The starting design is an 81-residue minibinder that sits against a dihydrodipicolinate synthase family protein from Eubacteriales, pairing two of its strands with the target's backbone. The structures are all computer models, and every effect on binding is a prediction from scoring them, not a measurement.

Target sequence, possibly a single domain: MNTEFIKGIIVPILTPVDKNEVIDEGKMRKQVDFVIDGGFSGILAFGSNGEFYMTEEDEMMKALKIMLNHASGRVPVYMGIGAISTKKCIRIAKAAAAAGADGISVLQPMFLKPTEEELYLHFKRIADAVSDTPMLLYNNPG

Starting binder sequence: SLHVLIPMIIYDEQGRPLPVNLVLAVPRLEDVTPETLKAQAREALRRLGARDIRFEQSGNEVTARFRIGDRRLTARATLPN

The predicted pose of the binder on its target:
Amino acid sequence: MNTEFIKGIIVPILTPVDKNEVIDEGKMRKQVDFVIDGGFSGILAFGSNGEFYMTEEDEMMKALKIMLNHASGRVPVYMGIGAISTKKCIRIAKAAAAAGADGISVLQPMFLKPTEEELYLHFKRIADAVSDTPMLLYNNPG
Amino acid sequence: SLHVLIPMIIYDEQGRPLPVNLVLAVPRLEDVTPETLKAQAREALRRLGARDIRFEQSGNEVTARFRIGDRRLTARATLPN
């Protein structure tokens, strides 16, 4: 698996919605264009814990697919996964990989103080479940 | 190898976080040091037009103070444990 593309400065994008809470594709495409035109190295979808926890899984995948389709391979698009159960992380990571995400960003759990073994097993199980997609550790300052 | 994403949060002169941050991609967890983090942060800040970039470190937090135009801003990033 080639991971040499994973480098540089990545821009987190929030999913814009209209007054009816429907994804605003036009604003999303403008955000993607901003990242590409600015010479940045990638896009991170759902890198905000609040956004991740407040968004239904099918809406997350819809947003991810819009970003991927518009980016069209010009920059990598990473899917952010918050600090949830290992089983839920695996389900969302598999859906994101199937949608074509270039990488999976997994938030480092900080609020339950897992043992080192529990933390290792959590990440290992997610990585094994999506072994064809690079997994990145997101270092949450907290 | 396992990549690490480190958020760099930017604050205004009043210490309020700006609504946008940048995320630094580091190739390997074992390669995350204060020096590598400062180097990446400096490059990111220069791309934003920052000048007069000065770093300080307190524990596992690296702080940059810098200017964009007349604005005095601060950026913070946290080293992984």

On the binder's first strand, H3 and L5 form backbone hydrogen bonds to target L137 and N139, while P7 rests against target Y138, N139 and P141. On its second strand, V23 and A25 bond to the backbone of target I10 and G8. The binder's first helix covers target I9 with A44 and R47. Each candidate mutates the incumbent, the best design so far, and is compared with it.

The first candidate combines H3M and L79S, and ranks worse than the starting design. Binder H3 lies against target T3, I6 and L136, while L79, in a loop, only grazes target N139. The model cannot place the mutated binder with confidence. Losing the histidine ring may matter more, given its contacts, but the two mutations are not separated.

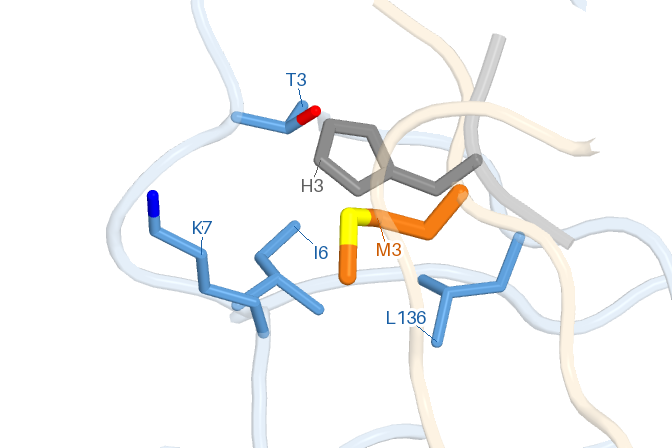
H3M beside target T3, I6, K7 and L136, with the old side chain in gray, the new one in orange and target residues in blue. The close-ups each come from a single predicted structure, whose polar contacts are dashed; only those that persist from model to model count as bonds in the text.

With K38R and R47E, both in the first helix, the modelled interaction gets much stronger. Binder position 38 has no lasting target contact either way. R47 packs against target I9 and F40 and hydrogen bonds to the backbone of target G39, whereas E47 just brushes target S41. Binder M8 and L48 now reach target I9, and A44 meets target G8. Removing the long arginine may let these residues settle in, though neither mutation is tested alone. This pair becomes the incumbent.

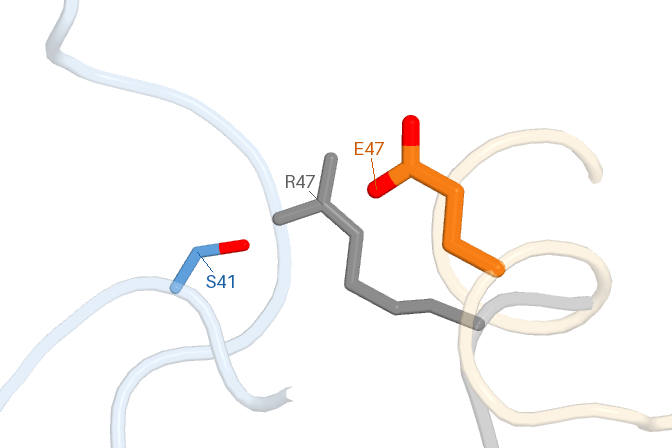
R47E near target S41, with the old binder laid onto the new pose.

L22F, on the second strand, ranks better. The leucine touches target I9 and F40; the phenylalanine keeps both and adds target V11, while binder V20 gains target F34. The larger ring plausibly covers more of this hydrophobic patch. L22F is carried forward.

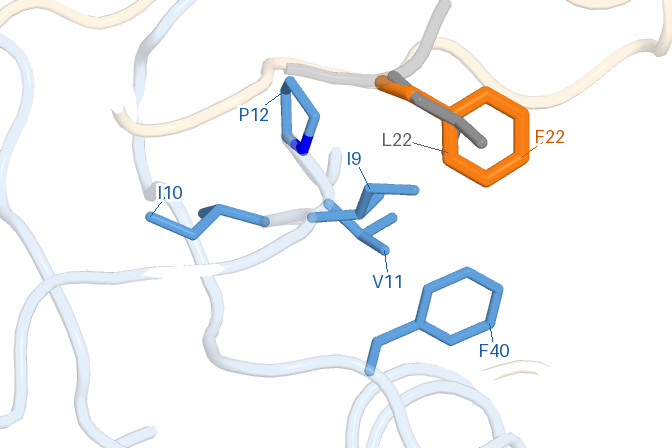
L22F with target I9, I10, V11, P12 and F40.

P7V makes the design far less likely to bind, by the model. The proline sits on the first strand against target Y138, N139 and P141, and with valine there is no reliable pose. Valine is similar in size and also nonpolar, so proline's ring shape or its restraint on the backbone is probably what counts.

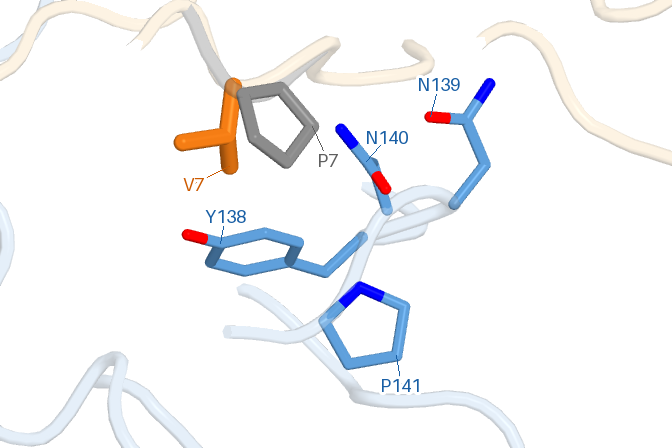
P7V with target Y138, N139, N140 and P141.

The helix mutation L45Y ranks far worse. Leucine and tyrosine both make only glancing contact with target I9. Binder L24 picks up that same residue, and V20 loses target F34. These small changes do not explain so large a drop, although a bulky tyrosine might disturb how the helix packs within the binder.

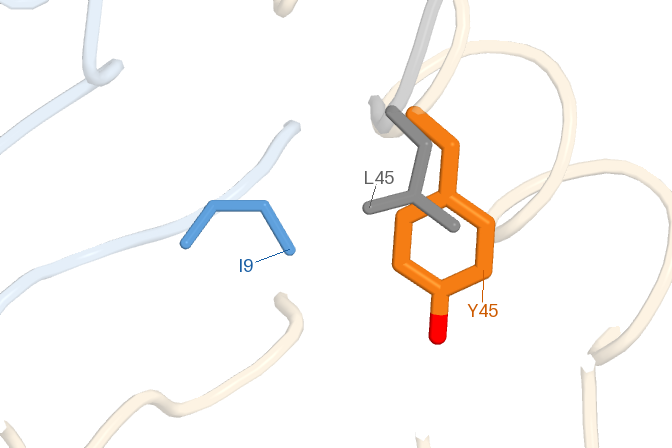
L45Y near target I9.

The modelled interaction gets stronger with L18M, on the second strand. The leucine has no steady partner, but the flexible methionine reaches target V11, F34 and F40, a nonpolar cluster that should suit it. Binder N21 now makes a backbone hydrogen bond with target I10, V20 meets target I9 and V23 meets target I6, which suggests that the strand has slid along the target. These gains seem to outweigh the packing that binder L2 and H3 lose around target M135 to L137. L18M joins the incumbent.

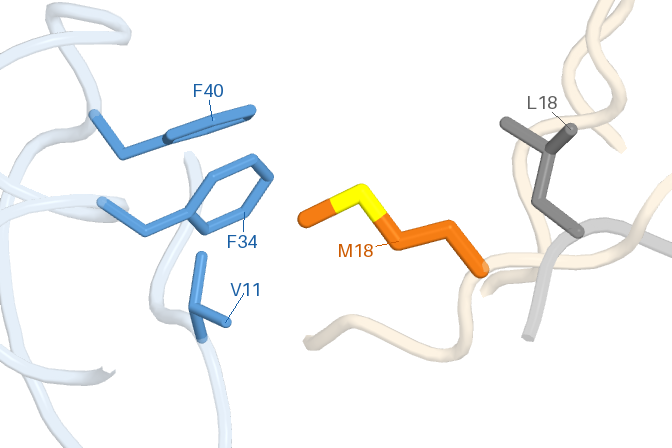
L18M with target V11, F34 and F40.

Together, P7M and P80Q rank far worse. Binder P7 lies against target Y138, N139 and P141, and P80, in a loop, also touches target N139. Without the two prolines, the model finds no convincing placement. This agrees with P7V, though P80Q may add to the damage.

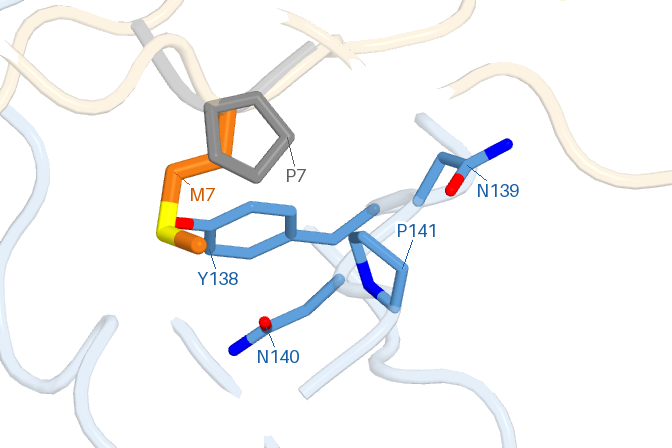
P7M with target Y138, N139, N140 and P141.

I6V, on the binder's first strand, leaves the ranking about where it is. The isoleucine packs against target N139, and the shorter valine hardly reaches it. That contact appears to contribute little, and the incumbent keeps its isoleucine.

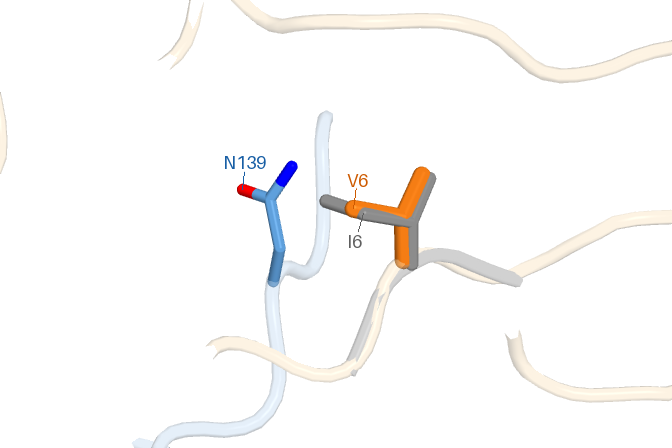
The binder's I6V near target N139.

V4M weakens the modelled interaction. Both side chains touch target N139 from the first strand. Binder L2 and H3 regain their packing around target M135 to L137, but binder I6 loses target N139, and M18 loses target V11 and F34. Methionine lacks valine's branching next to the backbone, which favors strands, and may let the binder shift at the expense of the hydrophobic patch.

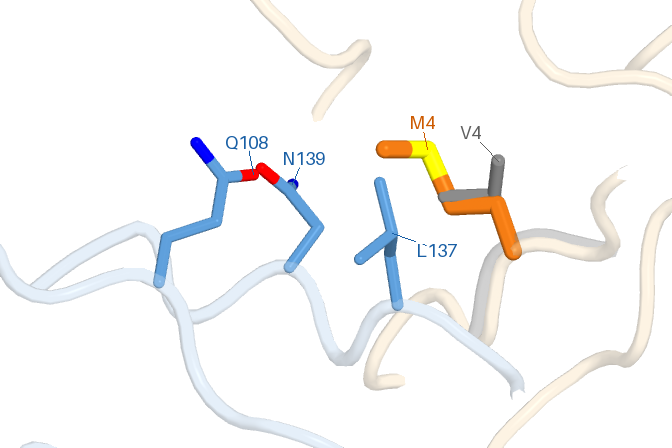
V4M with target Q108, L137 and N139.

A candidate with P7R and L48F is much less likely to bind, by the model. It gives up the proline against target Y138, N139 and P141, and enlarges the helix leucine that touches target F40. No dependable pose results. Proline loss could account for this alone, so little can be concluded about phenylalanine at binder position 48.

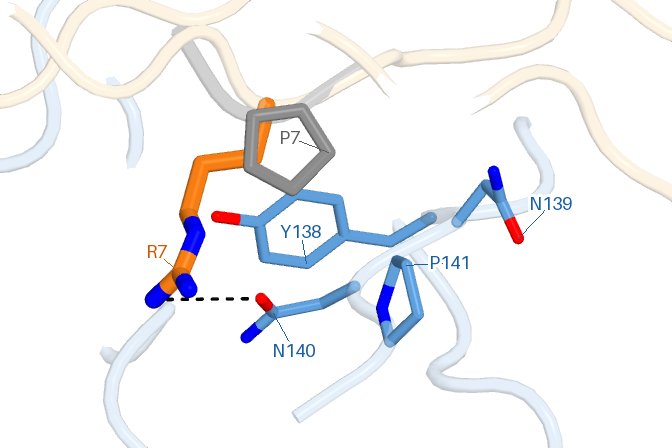
P7R with target Y138, N139, N140 and P141.

V4H ranks far worse. Valine packs against target N139, while the histidine version cannot be docked with confidence. As with methionine, a larger side chain without valine's branching seems a poor fit for this stretch of paired strand, and histidine is more polar too.

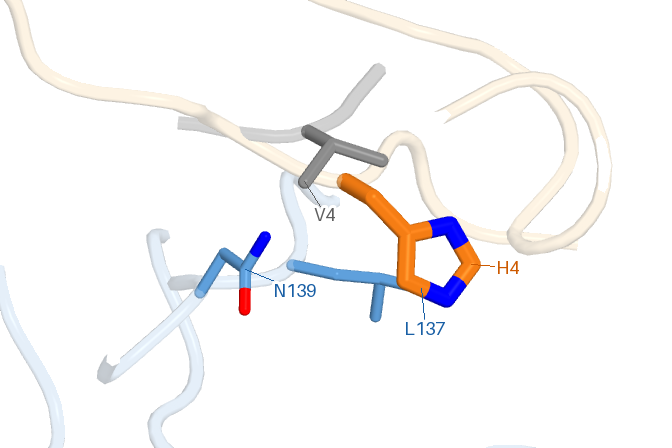
V4H near target L137 and N139, with the variant laid onto the earlier design's pose.

With V20R and N21L, neighbors on the second strand, the modelled interaction gets weaker. V20 packs on target I9; R20 lies instead against target V11 and F34, which binder M18 no longer reaches. N21's backbone bond to target I10 is gone, and L21 only skims target V11, P12 and Y138. The first strand's contacts also shift, as they do with V4M. A charged arginine may be displacing methionine from a nonpolar site, but the pair does not establish which mutation is responsible.

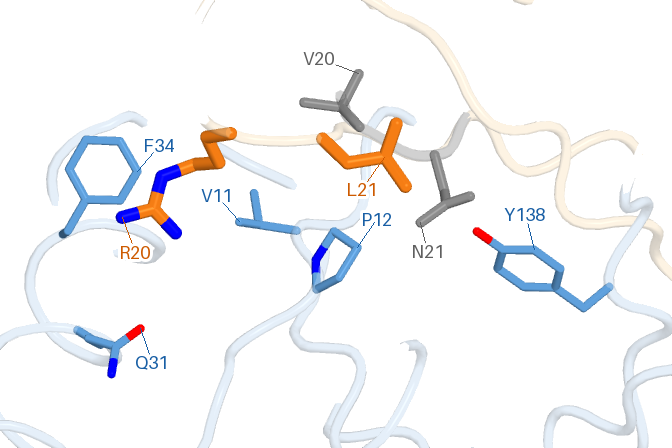
V20R and N21L with target V11, P12, Q31, F34 and Y138, with the old binder laid onto the new pose.

P19F makes no real difference to the ranking. Either residue at this second-strand position barely reaches target P12, and the only gain is binder H3 touching target T3. The added ring apparently finds nothing to cover, and it is not kept.

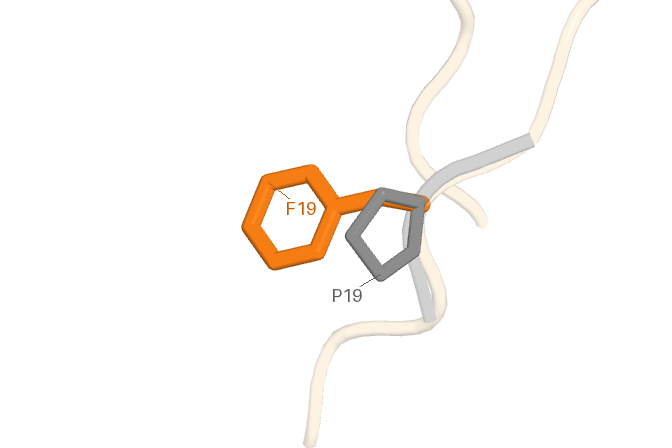
P19F, with no target residue close enough to be drawn.

T78N, on the binder's fifth strand, is about as likely to bind as the incumbent, by the model. Threonine packs against target P141, and asparagine makes only faint contact with it. This looks like a tolerant edge of the interface, and the threonine stays.

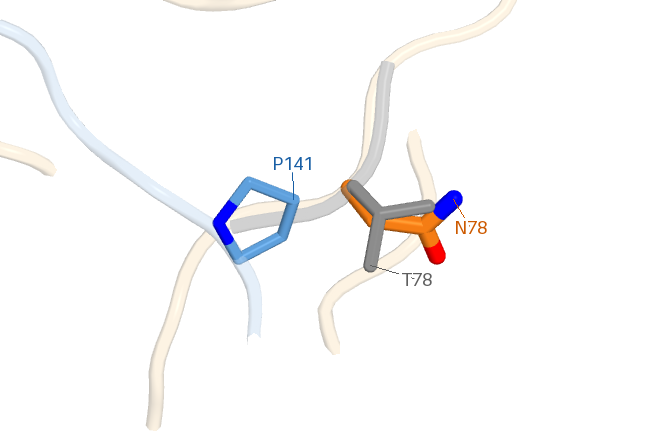
T78N near target P141.

L5S combined with N21R ranks worse. Serine keeps the first strand's backbone bonds to target L137 and N139 but loses leucine's packing on target L136 and Y138. R21 keeps the bond to target I10, adds packing on target L44 and Y138, and hydrogen bonds to the backbone of target G47. Binder I6 and P7 both lose target N139. Stripping away the leucine plausibly costs more than the arginine supplies, though their effects are not separated.

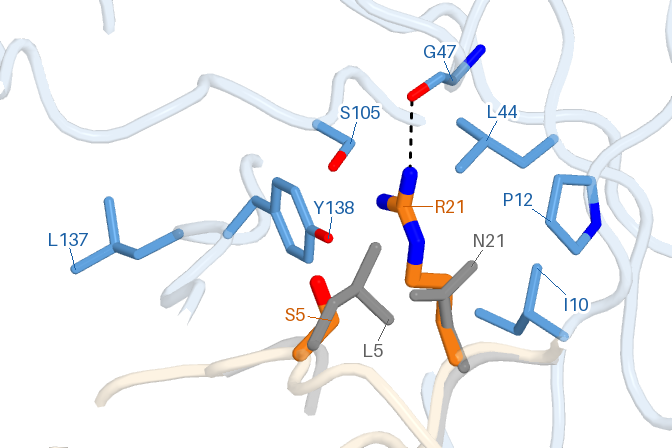
N21R and L5S with target I10, P12, L44, G47, S105, L137 and Y138.

The modelled interaction gets stronger with N21L and F22L. This time L21 keeps the backbone bond to target I10, and it adds packing on target L44 and Y138, nonpolar surfaces that should suit leucine better than asparagine. F22 touches only target G8 in the incumbent, so its ring has already left the patch it first occupied; L22 lightly contacts target G8 and I9. Binder H3, M8 and A44 also pick up target T3, I9 and G8, respectively. Credit belongs to the pair, since N21L alongside V20R ranks worse. Both are carried forward, returning position 22 to its original leucine.

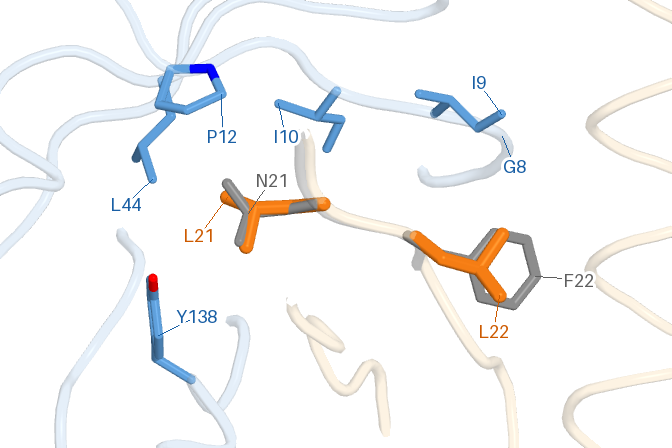
N21L and F22L with target G8, I9, I10, P12, L44 and Y138.

H3N with V23Q ranks far worse. Both positions keep their backbone bonds, to target L137 and G8 respectively. N3 trades histidine's packing on target T3 and I6 for contact with target L136 and a hydrogen bond to target K7. Q23 still touches target K7 and I10, but swaps target I6 for L136. Neither now covers target I6, and placing two polar amides among these nonpolar side chains may cost more than the new bond returns.

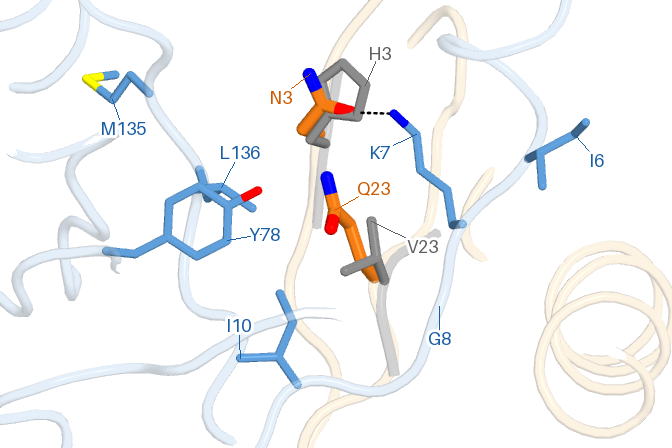
V23Q and H3N with target I6, K7, G8, I10, Y78, M135 and L136.

With V4I and L48Q, the modelled interaction is essentially unchanged. I4 lightly touches target L137 and N139, where valine packs on N139, and it preserves the branching near the backbone. In the helix, L48 covers target I9, G39 and F40; Q48 loses I9, keeps F40 and hydrogen bonds to the backbone of G39. Both mutations may be tolerated, or their effects may cancel. Neither is kept.

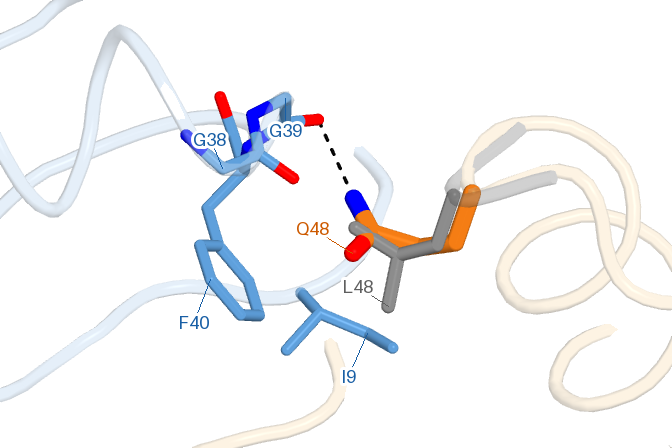
L48Q with target I9, G38, G39 and F40.

V4S and V23A leave the design far less likely to bind, by the model, and it adopts a different pose. Binder position 4 moves from target N139 to loose contact with target I9 through P12. Position 23 leaves target I6, K7, G8 and I10, instead packing on target L136 and Y138 and bonding to the backbone of target L137. The two strands have in effect exchanged partners, suggesting that one or both valines help set the arrangement.

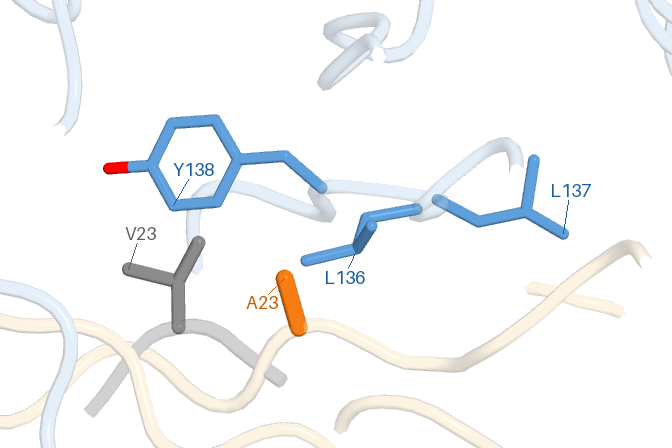
V23A with target L136, L137 and Y138, with the old binder laid onto the new pose.

The best design overall is the incumbent established by N21L and F22L. It differs from the start by L18M, N21L, K38R and R47E, ranks far better, and has a confidently predicted interface.

Final binder sequence: SLHVLIPMIIYDEQGRPMPVLLVLAVPRLEDVTPETLRAQAREALRELGARDIRFEQSGNEVTARFRIGDRRLTARATLPN

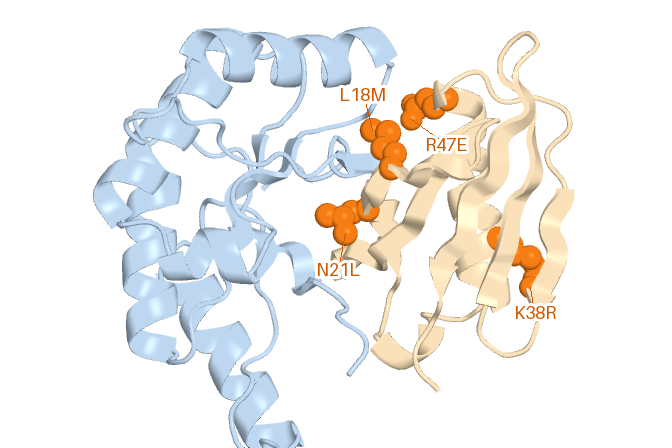
The final complex, with the target in pale blue, the binder in pale orange and the side chains that differ from the start as orange spheres.

Against this target, the predictions favor two paired strands backed by nonpolar packing. Binder positions 3 and 5 bond to the backbone of target L137 and N139, and positions 21 and 23 to that of target I10 and G8. On the first strand, the clearest preferences are proline at 7, against target Y138 and P141, and a compact branched residue such as valine at 4. Histidine at 3 and leucine at 5 also look worth keeping, on evidence from paired mutations.

On the second strand, the models favor methionine at 18 for target V11, F34 and F40. Less directly, they support valine at 20 for target I9, leucine at 21 for target L44 and Y138 (with leucine at 22), and valine at 23 for target I6 and I10. The helix covers target I9 with A44, L45 and L48, and E47, introduced together with R38, forms a salt bridge with target K7 in the final model.

Binder positions 6, 19 and 78 tolerate the changes tried without gaining from them. The predictions argue against replacing P7, putting methionine or histidine at 4 or tyrosine at 45, and trading the strands' nonpolar packing for small or polar side chains, even where the backbone hydrogen bonds survive.